# Side-chain changes in a minibinder against bacterial chorismate mutase

The binder covered a mostly helical surface of bacterial chorismate mutase, where glutamates lay beside a patch of leucine, isoleucine and alanine, bordered by a loop carrying hydrophobic residues and a lysine.

Target sequence: MTVVCRGVRGATTVENDTREEILAATEELLELMIAANGLQADDVASVIFTTTPDLVSEYPALAARKLGWLDTALLCGHEMKVPHGLQKCIRILVYWNTAKSIKEIQHIYIKEAVTLRPDKAASAAGRGAGGVSPHSLSSSRNG

Starting minibinder, 63 residues: SAAREIQVAANAIANGGPDGLAARIMRRFLRDFGGPELAANADNLSIEQLRREFRRLVKRYLN

A model of the two together, with the target as the first chain:
């Protein structure tokens, strides 16, 4: 079995820009990503955390340090300020060294961020479709 | 939706991760979706009690 680097994606939202909510939401999201995939810190090359620009009260990467990922390369940033984008959103991208195929990777979308998952956003969101749109329903690789 | 989030958690912890991680996930979901009594008591449950209550939560929301 050949070990390759796979990306694991996750996203969640918070209701308020507070240190406590950002840390709690990031911990829960990262814990779900770890449990679903069997992540071990030593196999993780790096983790990128982003928030929408409306979340500034804490570095979400601190949640990974609190979970014991003290030697893991972590980076925080803001995502692009897109006018129609989801607000108060935290995203995690884990670069994971694994023998798993790309189809075996479990991506985690919770809370209001379920609308960001291409194939499940359409089935979960109903409302995000307001009339189904290509963005909300797209299982297309082009979308 | 609550049902989808609960299913995500159930699938995640079914992979047999460490009890401490599974416990934290189950406590969170019991606080958020288990009702006022469980929200007040989730921190006091043993791992066996957490698994029992979480299975009841999953069953409640499966529909």
């Amino acid at each position: 079995m050949t070990v390759v680097c796979r990306g694991v994606r996750g996203a969640t939202t918070v209701e308020n820009d507070t240190r406590e909510e950002i840390l709690a939401a990031t911990e829960e999201l990262l814990e779900l990503m770890i449990a679903a995939n069997g992540l071990q810190a030593d196999d993780v090359a790096s983790v990128i955390f982003t928030t929408t620009p409306d979340l500034v009260s804490e570095y979400p990467a601190l949640a990974a340090r609190k979970l014991g990922w003290l030697d893991t390369a972590l980076l925080c940033g803001h995502e692009m300020k897109v006018p129609h984008g989801l607000q108060k959103c935290i995203r995690i991208l884990v670069y994971w060294n694994t023998a798993k195929s790309i189809k075996e990777i479990q991506h985690i979308y919770i809370k209001e961020a379920v609308t960001l998952r291409p194939d499940k956003a359409a089935s979960a969101a109903g409302r995000g479709a307001g009339g189904v749109s290509p963005h909300s329903l797209s299982s297309s690789r082009n979308g | 939706s609550a049902a989808r989030e609960i299913q995500v958690a159930a699938n995640a912890i079914a992979n047999g991760g460490p009890d401490g991680l599974a416990a934290r996930i189950m406590r969170r979901f019991l606080r958020d979706f288990g009702g006022p009594e469980l929200a007040a008591n989730a921190d006091n449950l043993s791992i066996e009690q957490l698994r029992r209550e979480f299975r009841r939560l999953v069953k409640r929301y499966l529909n």

All structures and binding effects came from computation, and none was measured. Each round was compared with the reference, the best design up to that point. Residues belong to the binder unless marked as the target's.

## Round 1: E5R

Once E5R was introduced, the design became a much weaker binder in the prediction. E5, in helix 1, had rested against target K111, and the variant could not be placed reliably. Setting a positive charge beside that lysine may have been the cost.

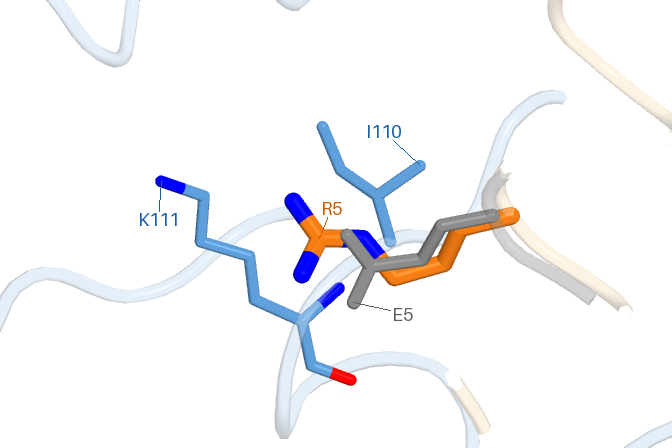
E5R overlaid on the reference pose near target I110 and K111, with the old side chain gray, the new one orange and target residues blue. Throughout, dashed lines are the polar contacts of just the one model drawn; the discussion ignores those that don't recur across predictions.

## Round 2: A9I

With A9I introduced, predicted affinity fell. A9, in helix 1, had only grazed target L32, and no dependable binding mode emerged for isoleucine. The gap may have been too narrow for a branched side chain.

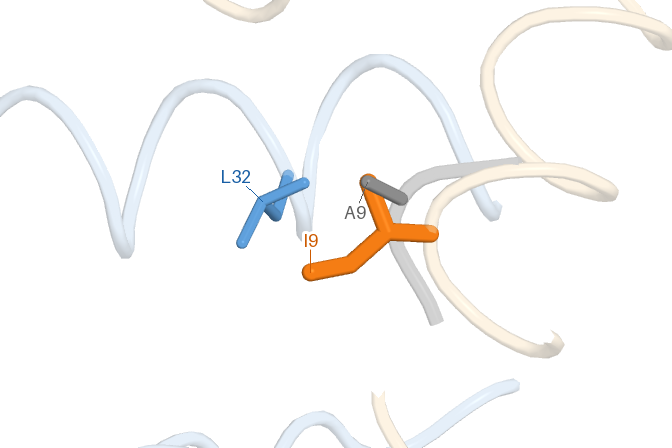
A9I overlaid on the reference pose, with target L32.

## Round 3: R4N+F29R

For R4N+F29R, the model indicated severely impaired binding. R4, in helix 1, had lain against target V114 and near target R117, while F29, in helix 2, had brushed target L32. The variant's placement was uncertain, and this round could not separate the two changes.

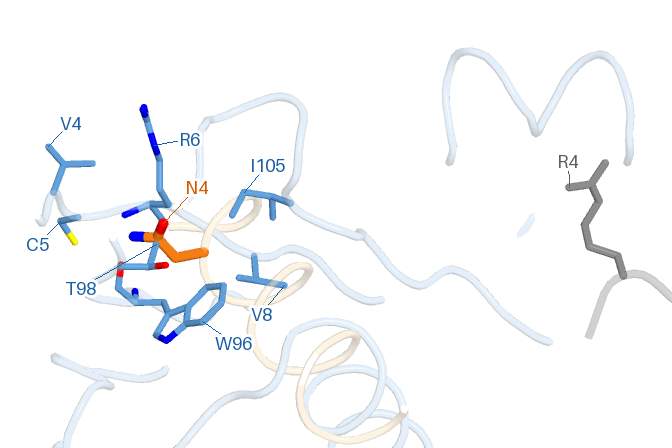
R4N in the double variant, overlaid on the reference pose, with target residues including R6, W96 and I105.

## Round 4: R28Y

R28Y made the design a far weaker predicted binder. R28, in helix 2, had leaned on target E28, and the tyrosine variant found no clear position. A rigid, neutral ring probably suited this acidic surface less than a flexible cation did.

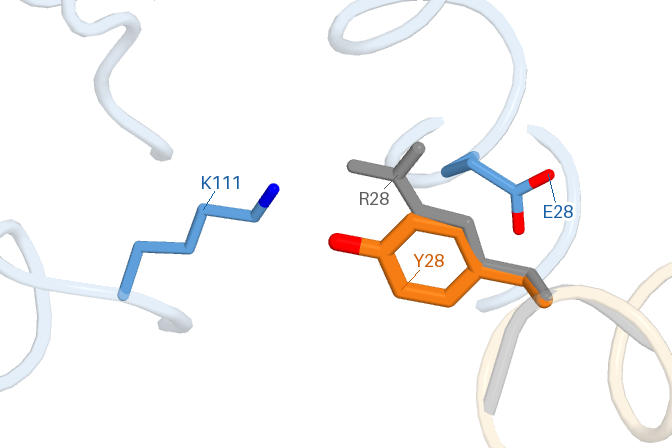
R28Y overlaid on the reference pose, with target E28 and K111.

## Round 5: R24H

With R24H in place, computed affinity fell sharply. R24, in helix 2, had formed a salt bridge with target E31. No reliable complex was obtained, but histidine, shorter and mostly uncharged, was unlikely to preserve that pairing.

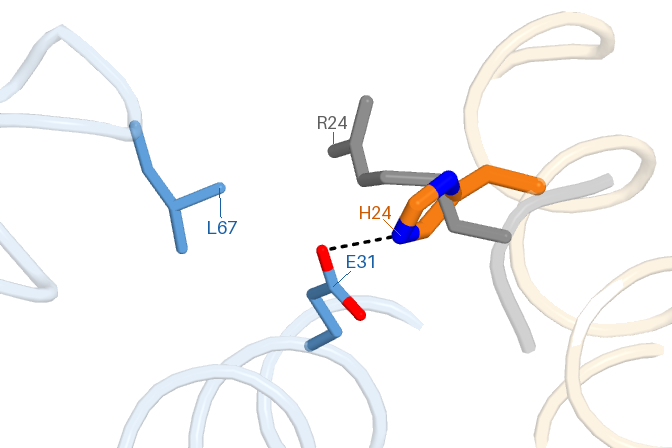
R24H with target E31 and L67.

## Round 6: N15L

The model reported impaired binding for N15L. N15, in helix 1, had touched target A36 and hydrogen-bonded to its backbone. The variant's geometry was unresolved, although leucine would have added bulk without offering that bond.

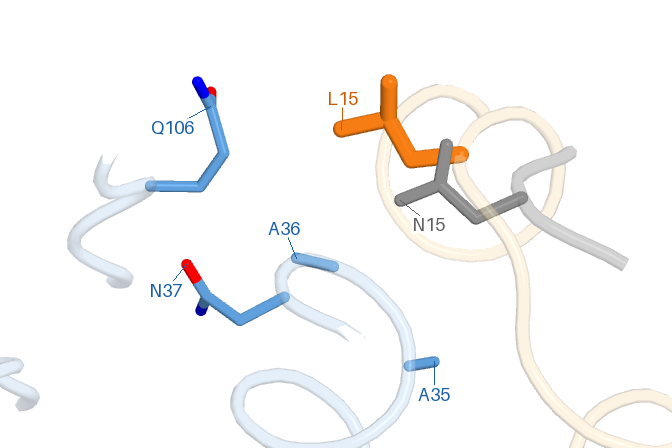
N15L with target A35, A36, N37 and Q106.

## Round 7: A12V

Once A12V was made, the design was predicted to bind more weakly. A12, in helix 1, had nestled against target A35 and A36, and the variant lacked a trustworthy placement. Alanines let helices approach closely, so valine's extra methyl groups may have held them apart.

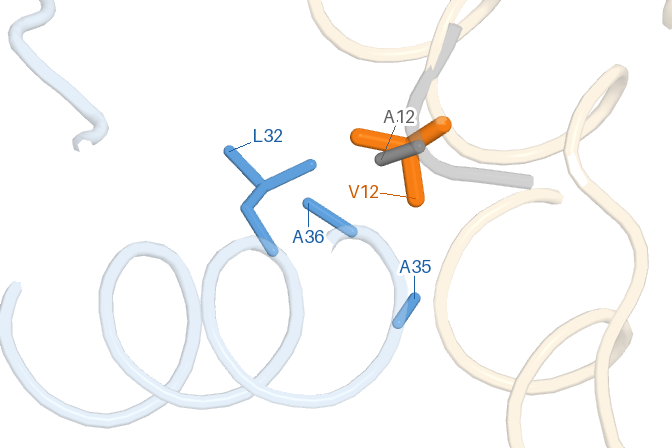
A12V with target L32, A35 and A36.

## Round 8: R28V

With R28V, expected affinity dropped steeply. The arginine that had met target E28 was gone, and again no clear pose emerged. Similar losses with an aromatic and a small branched residue suggested that arginine's charge and reach mattered here.

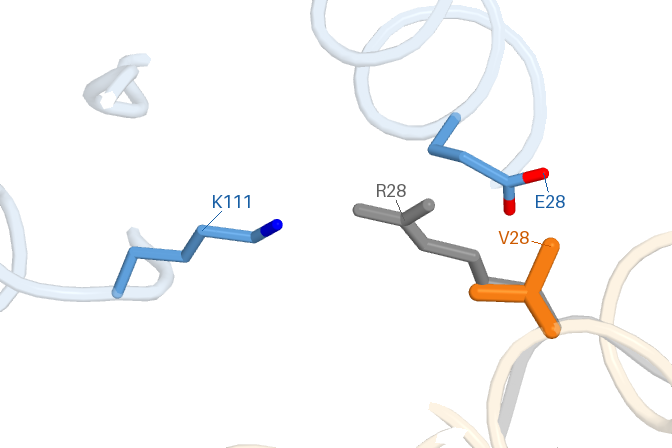
R28V overlaid on the reference pose, with target E28 and K111.

## Round 9: R4N

For R4N alone, the model indicated improved binding. Arginine had contacted target V114 while sitting near the positive target R117. Asparagine removed that likely repulsion and hydrogen-bonded to the backbone of target Y109 in the loop. The variant became the reference, and its result pointed to F29R as the liability in round 3.

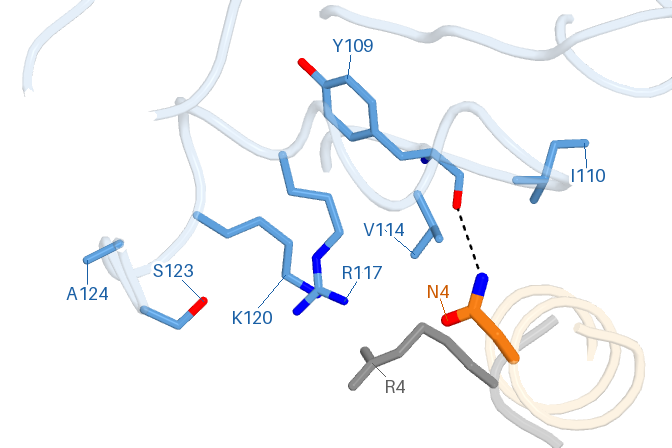
R4N with target residues including Y109, I110, V114 and R117.

## Round 10: A3R

Once A3R was added, the design became a tighter predicted binder. Neither residue at this helix 1 position kept a steady contact with the target. V8 gained a hydrophobic contact with target L32, but the contacts offered no direct role for the arginine. A3R was carried forward.

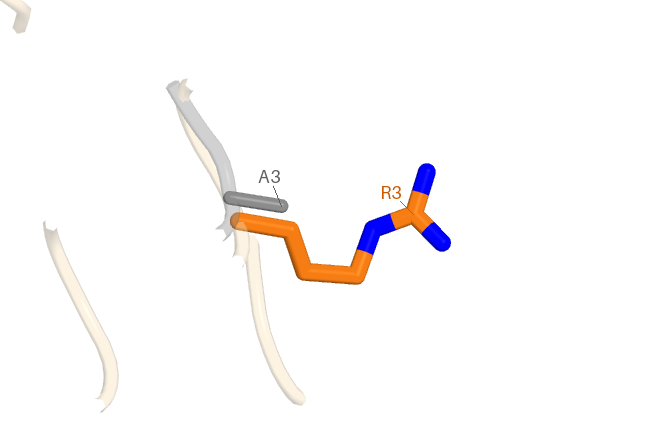
A3R, with no target residue near enough to draw.

## Round 11: N15A

With N15A introduced, modelled affinity rose. Alanine gave up the hydrogen bond to the backbone of target A36 but still sat against that residue. Together with the leucine result, this suggested that small size counted for more than the bond. The change was kept.

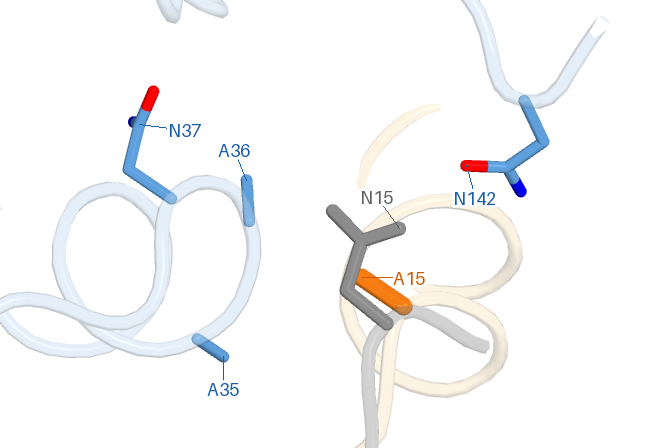
N15A with target residues including A35, A36 and N37.

## Round 12: E5R+G17A

The model returned improved binding for E5R+G17A. In this reference, E5 had sat near the like charge of target E28. R5 formed a salt bridge there and still lay against target I110 and K111, despite the lysine's positive charge. In the binder's loop, A17 reached target A35, where glycine had made no lasting contact.

Elsewhere, N4 lost a hydrogen bond to target R117, F29 stopped packing against target L32, and D32 was no longer close to the like-charged target E28. Both changes were kept, though neither could be credited alone. The contrast with round 1 suggested that the effect of E5R depended on the surrounding sequence.

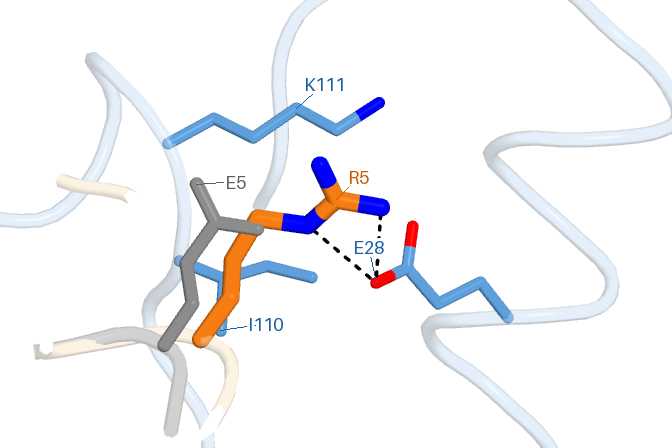
E5R with target E28, I110 and K111.

## Round 13: A15F

A15F made the design a weaker binder in the model. Alanine had fitted against target A36, whereas phenylalanine only skimmed it. The larger side chain thus made less contact, consistent with a site favoring a small residue.

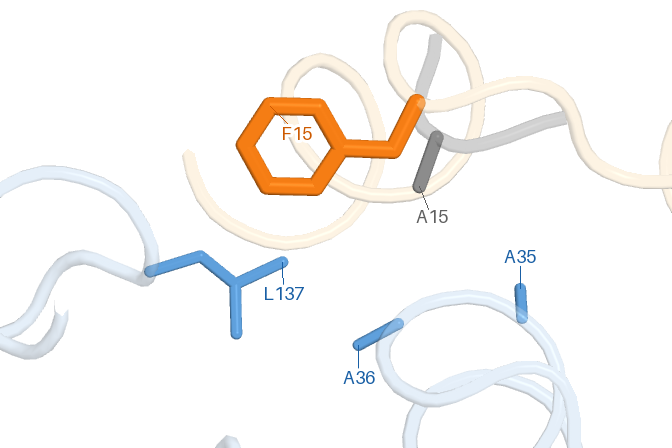
A15F with target A35, A36 and L137.

## Round 14: N44S

With N44S introduced, predicted affinity held about steady. Position 44 lay in helix 3, and neither polar side chain engaged the target consistently. The reference kept N44.

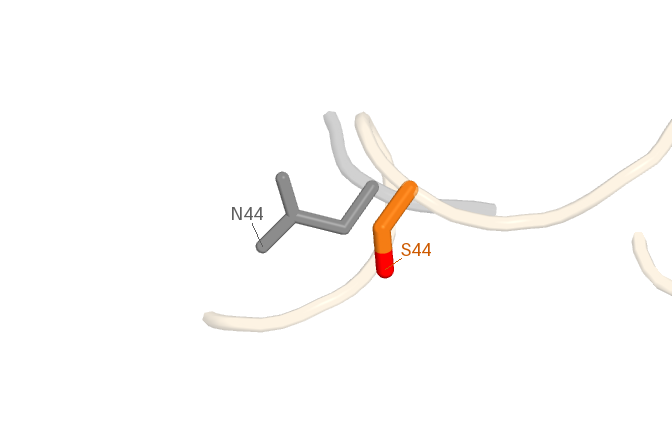
N44S, with no target residue within drawing range.

## Round 15: R5V

For R5V, the model indicated impaired binding. Valine retained the contacts with target I110 and K111 but lost the salt bridge to target E28, and D32 again lay near that glutamate. In this background, arginine apparently contributed through charge as well as packing, and it was retained.

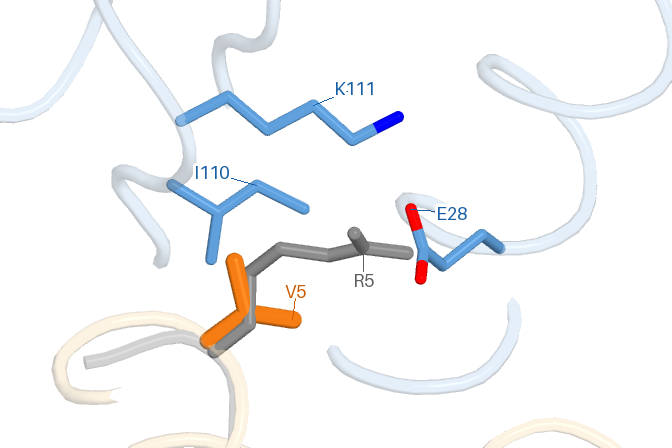
R5V with target E28, I110 and K111.

## Round 16: I25N

Once I25N was introduced, predicted binding became far weaker. I25, in helix 2, had pressed against target E31 and L32, and the variant could not be positioned with confidence. A polar amide was probably a poor substitute within this hydrophobic contact.

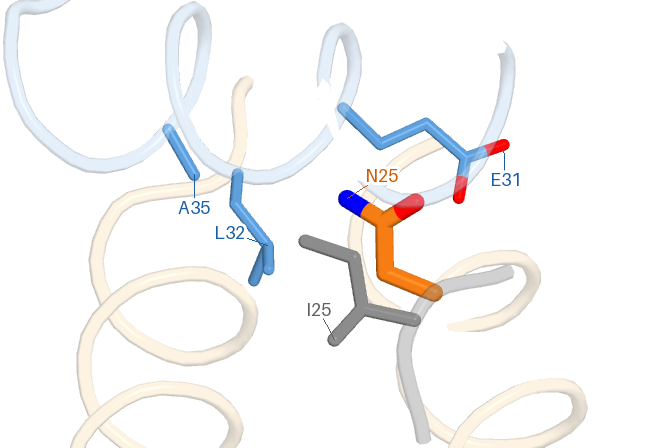
I25N overlaid on the reference pose, with target E31, L32 and A35.

## Round 17: A17L

With A17L, computed affinity fell greatly. Leucine still met target A35, and contacts appeared between N4 and target I110 and between F29 and target L32. However, A15 lost its contact with target A36, and both L21 and I25 lost theirs with target E31. The bulkier loop residue may have shifted the binder out of its close fit.

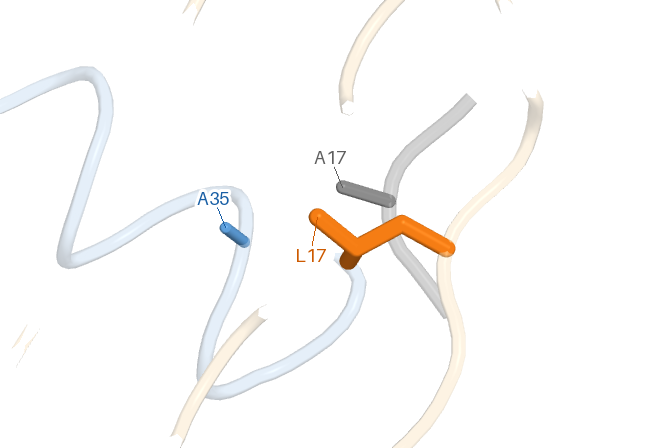
A17L with target A35.

## Round 18: F29L

The model indicated improved binding for F29L. Both side chains made only glancing contact with target E28, but N4 gained packing against target I110 and a hydrogen bond to the backbone of target K111. The smaller hydrophobic residue may have acted indirectly, letting helix 1 settle against the target loop. The change was kept.

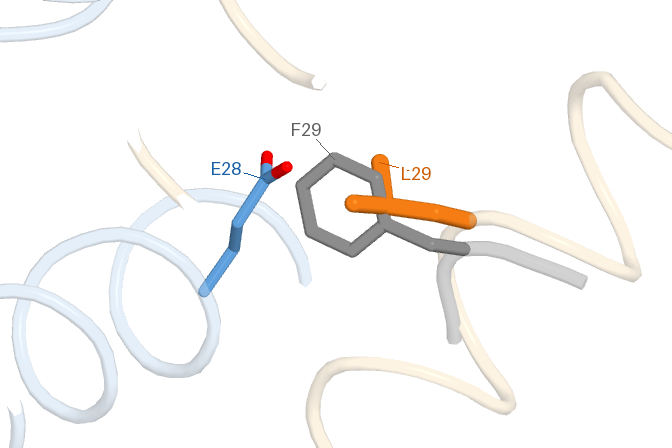
F29L with target E28.

## A3R+R4N+E5R+N15A+G17A+F29L

The round 18 variant was the best overall, with a confidently modelled interface and far better predicted binding than the start.

Final sequence: SARNRIQVAANAIAAGAPDGLAARIMRRLLRDFGGPELAANADNLSIEQLRREFRRLVKRYLN

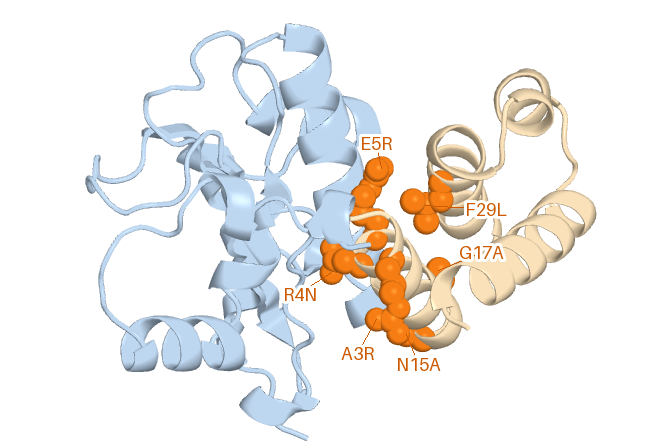
The final complex, with the target pale blue, the binder pale orange and side chains that differ from the start as orange spheres.

The predictions favored a hydrophobic center, with V8 against target L32, I108 and I110, and L21 and I25 along the target helix between E31 and A35. Of these, only I25 was varied. Facing target A35 and A36, they favored alanine at positions 12, 15 and 17.

Target E28 and E31 were best matched by long, positive side chains: in the final model, R5 paired with the former, and R24 and R28 with the latter. R5 was favored only alongside other changes. At position 4, the preference was for a neutral amide able to bond to the target loop's backbone, while R3 and L29 appeared to help indirectly.

The predictions argued against added bulk at positions 9, 12, 15 and 17, a polar residue at 25, the loss of arginine at 24 or 28, and arginine at position 4 or, probably, 29.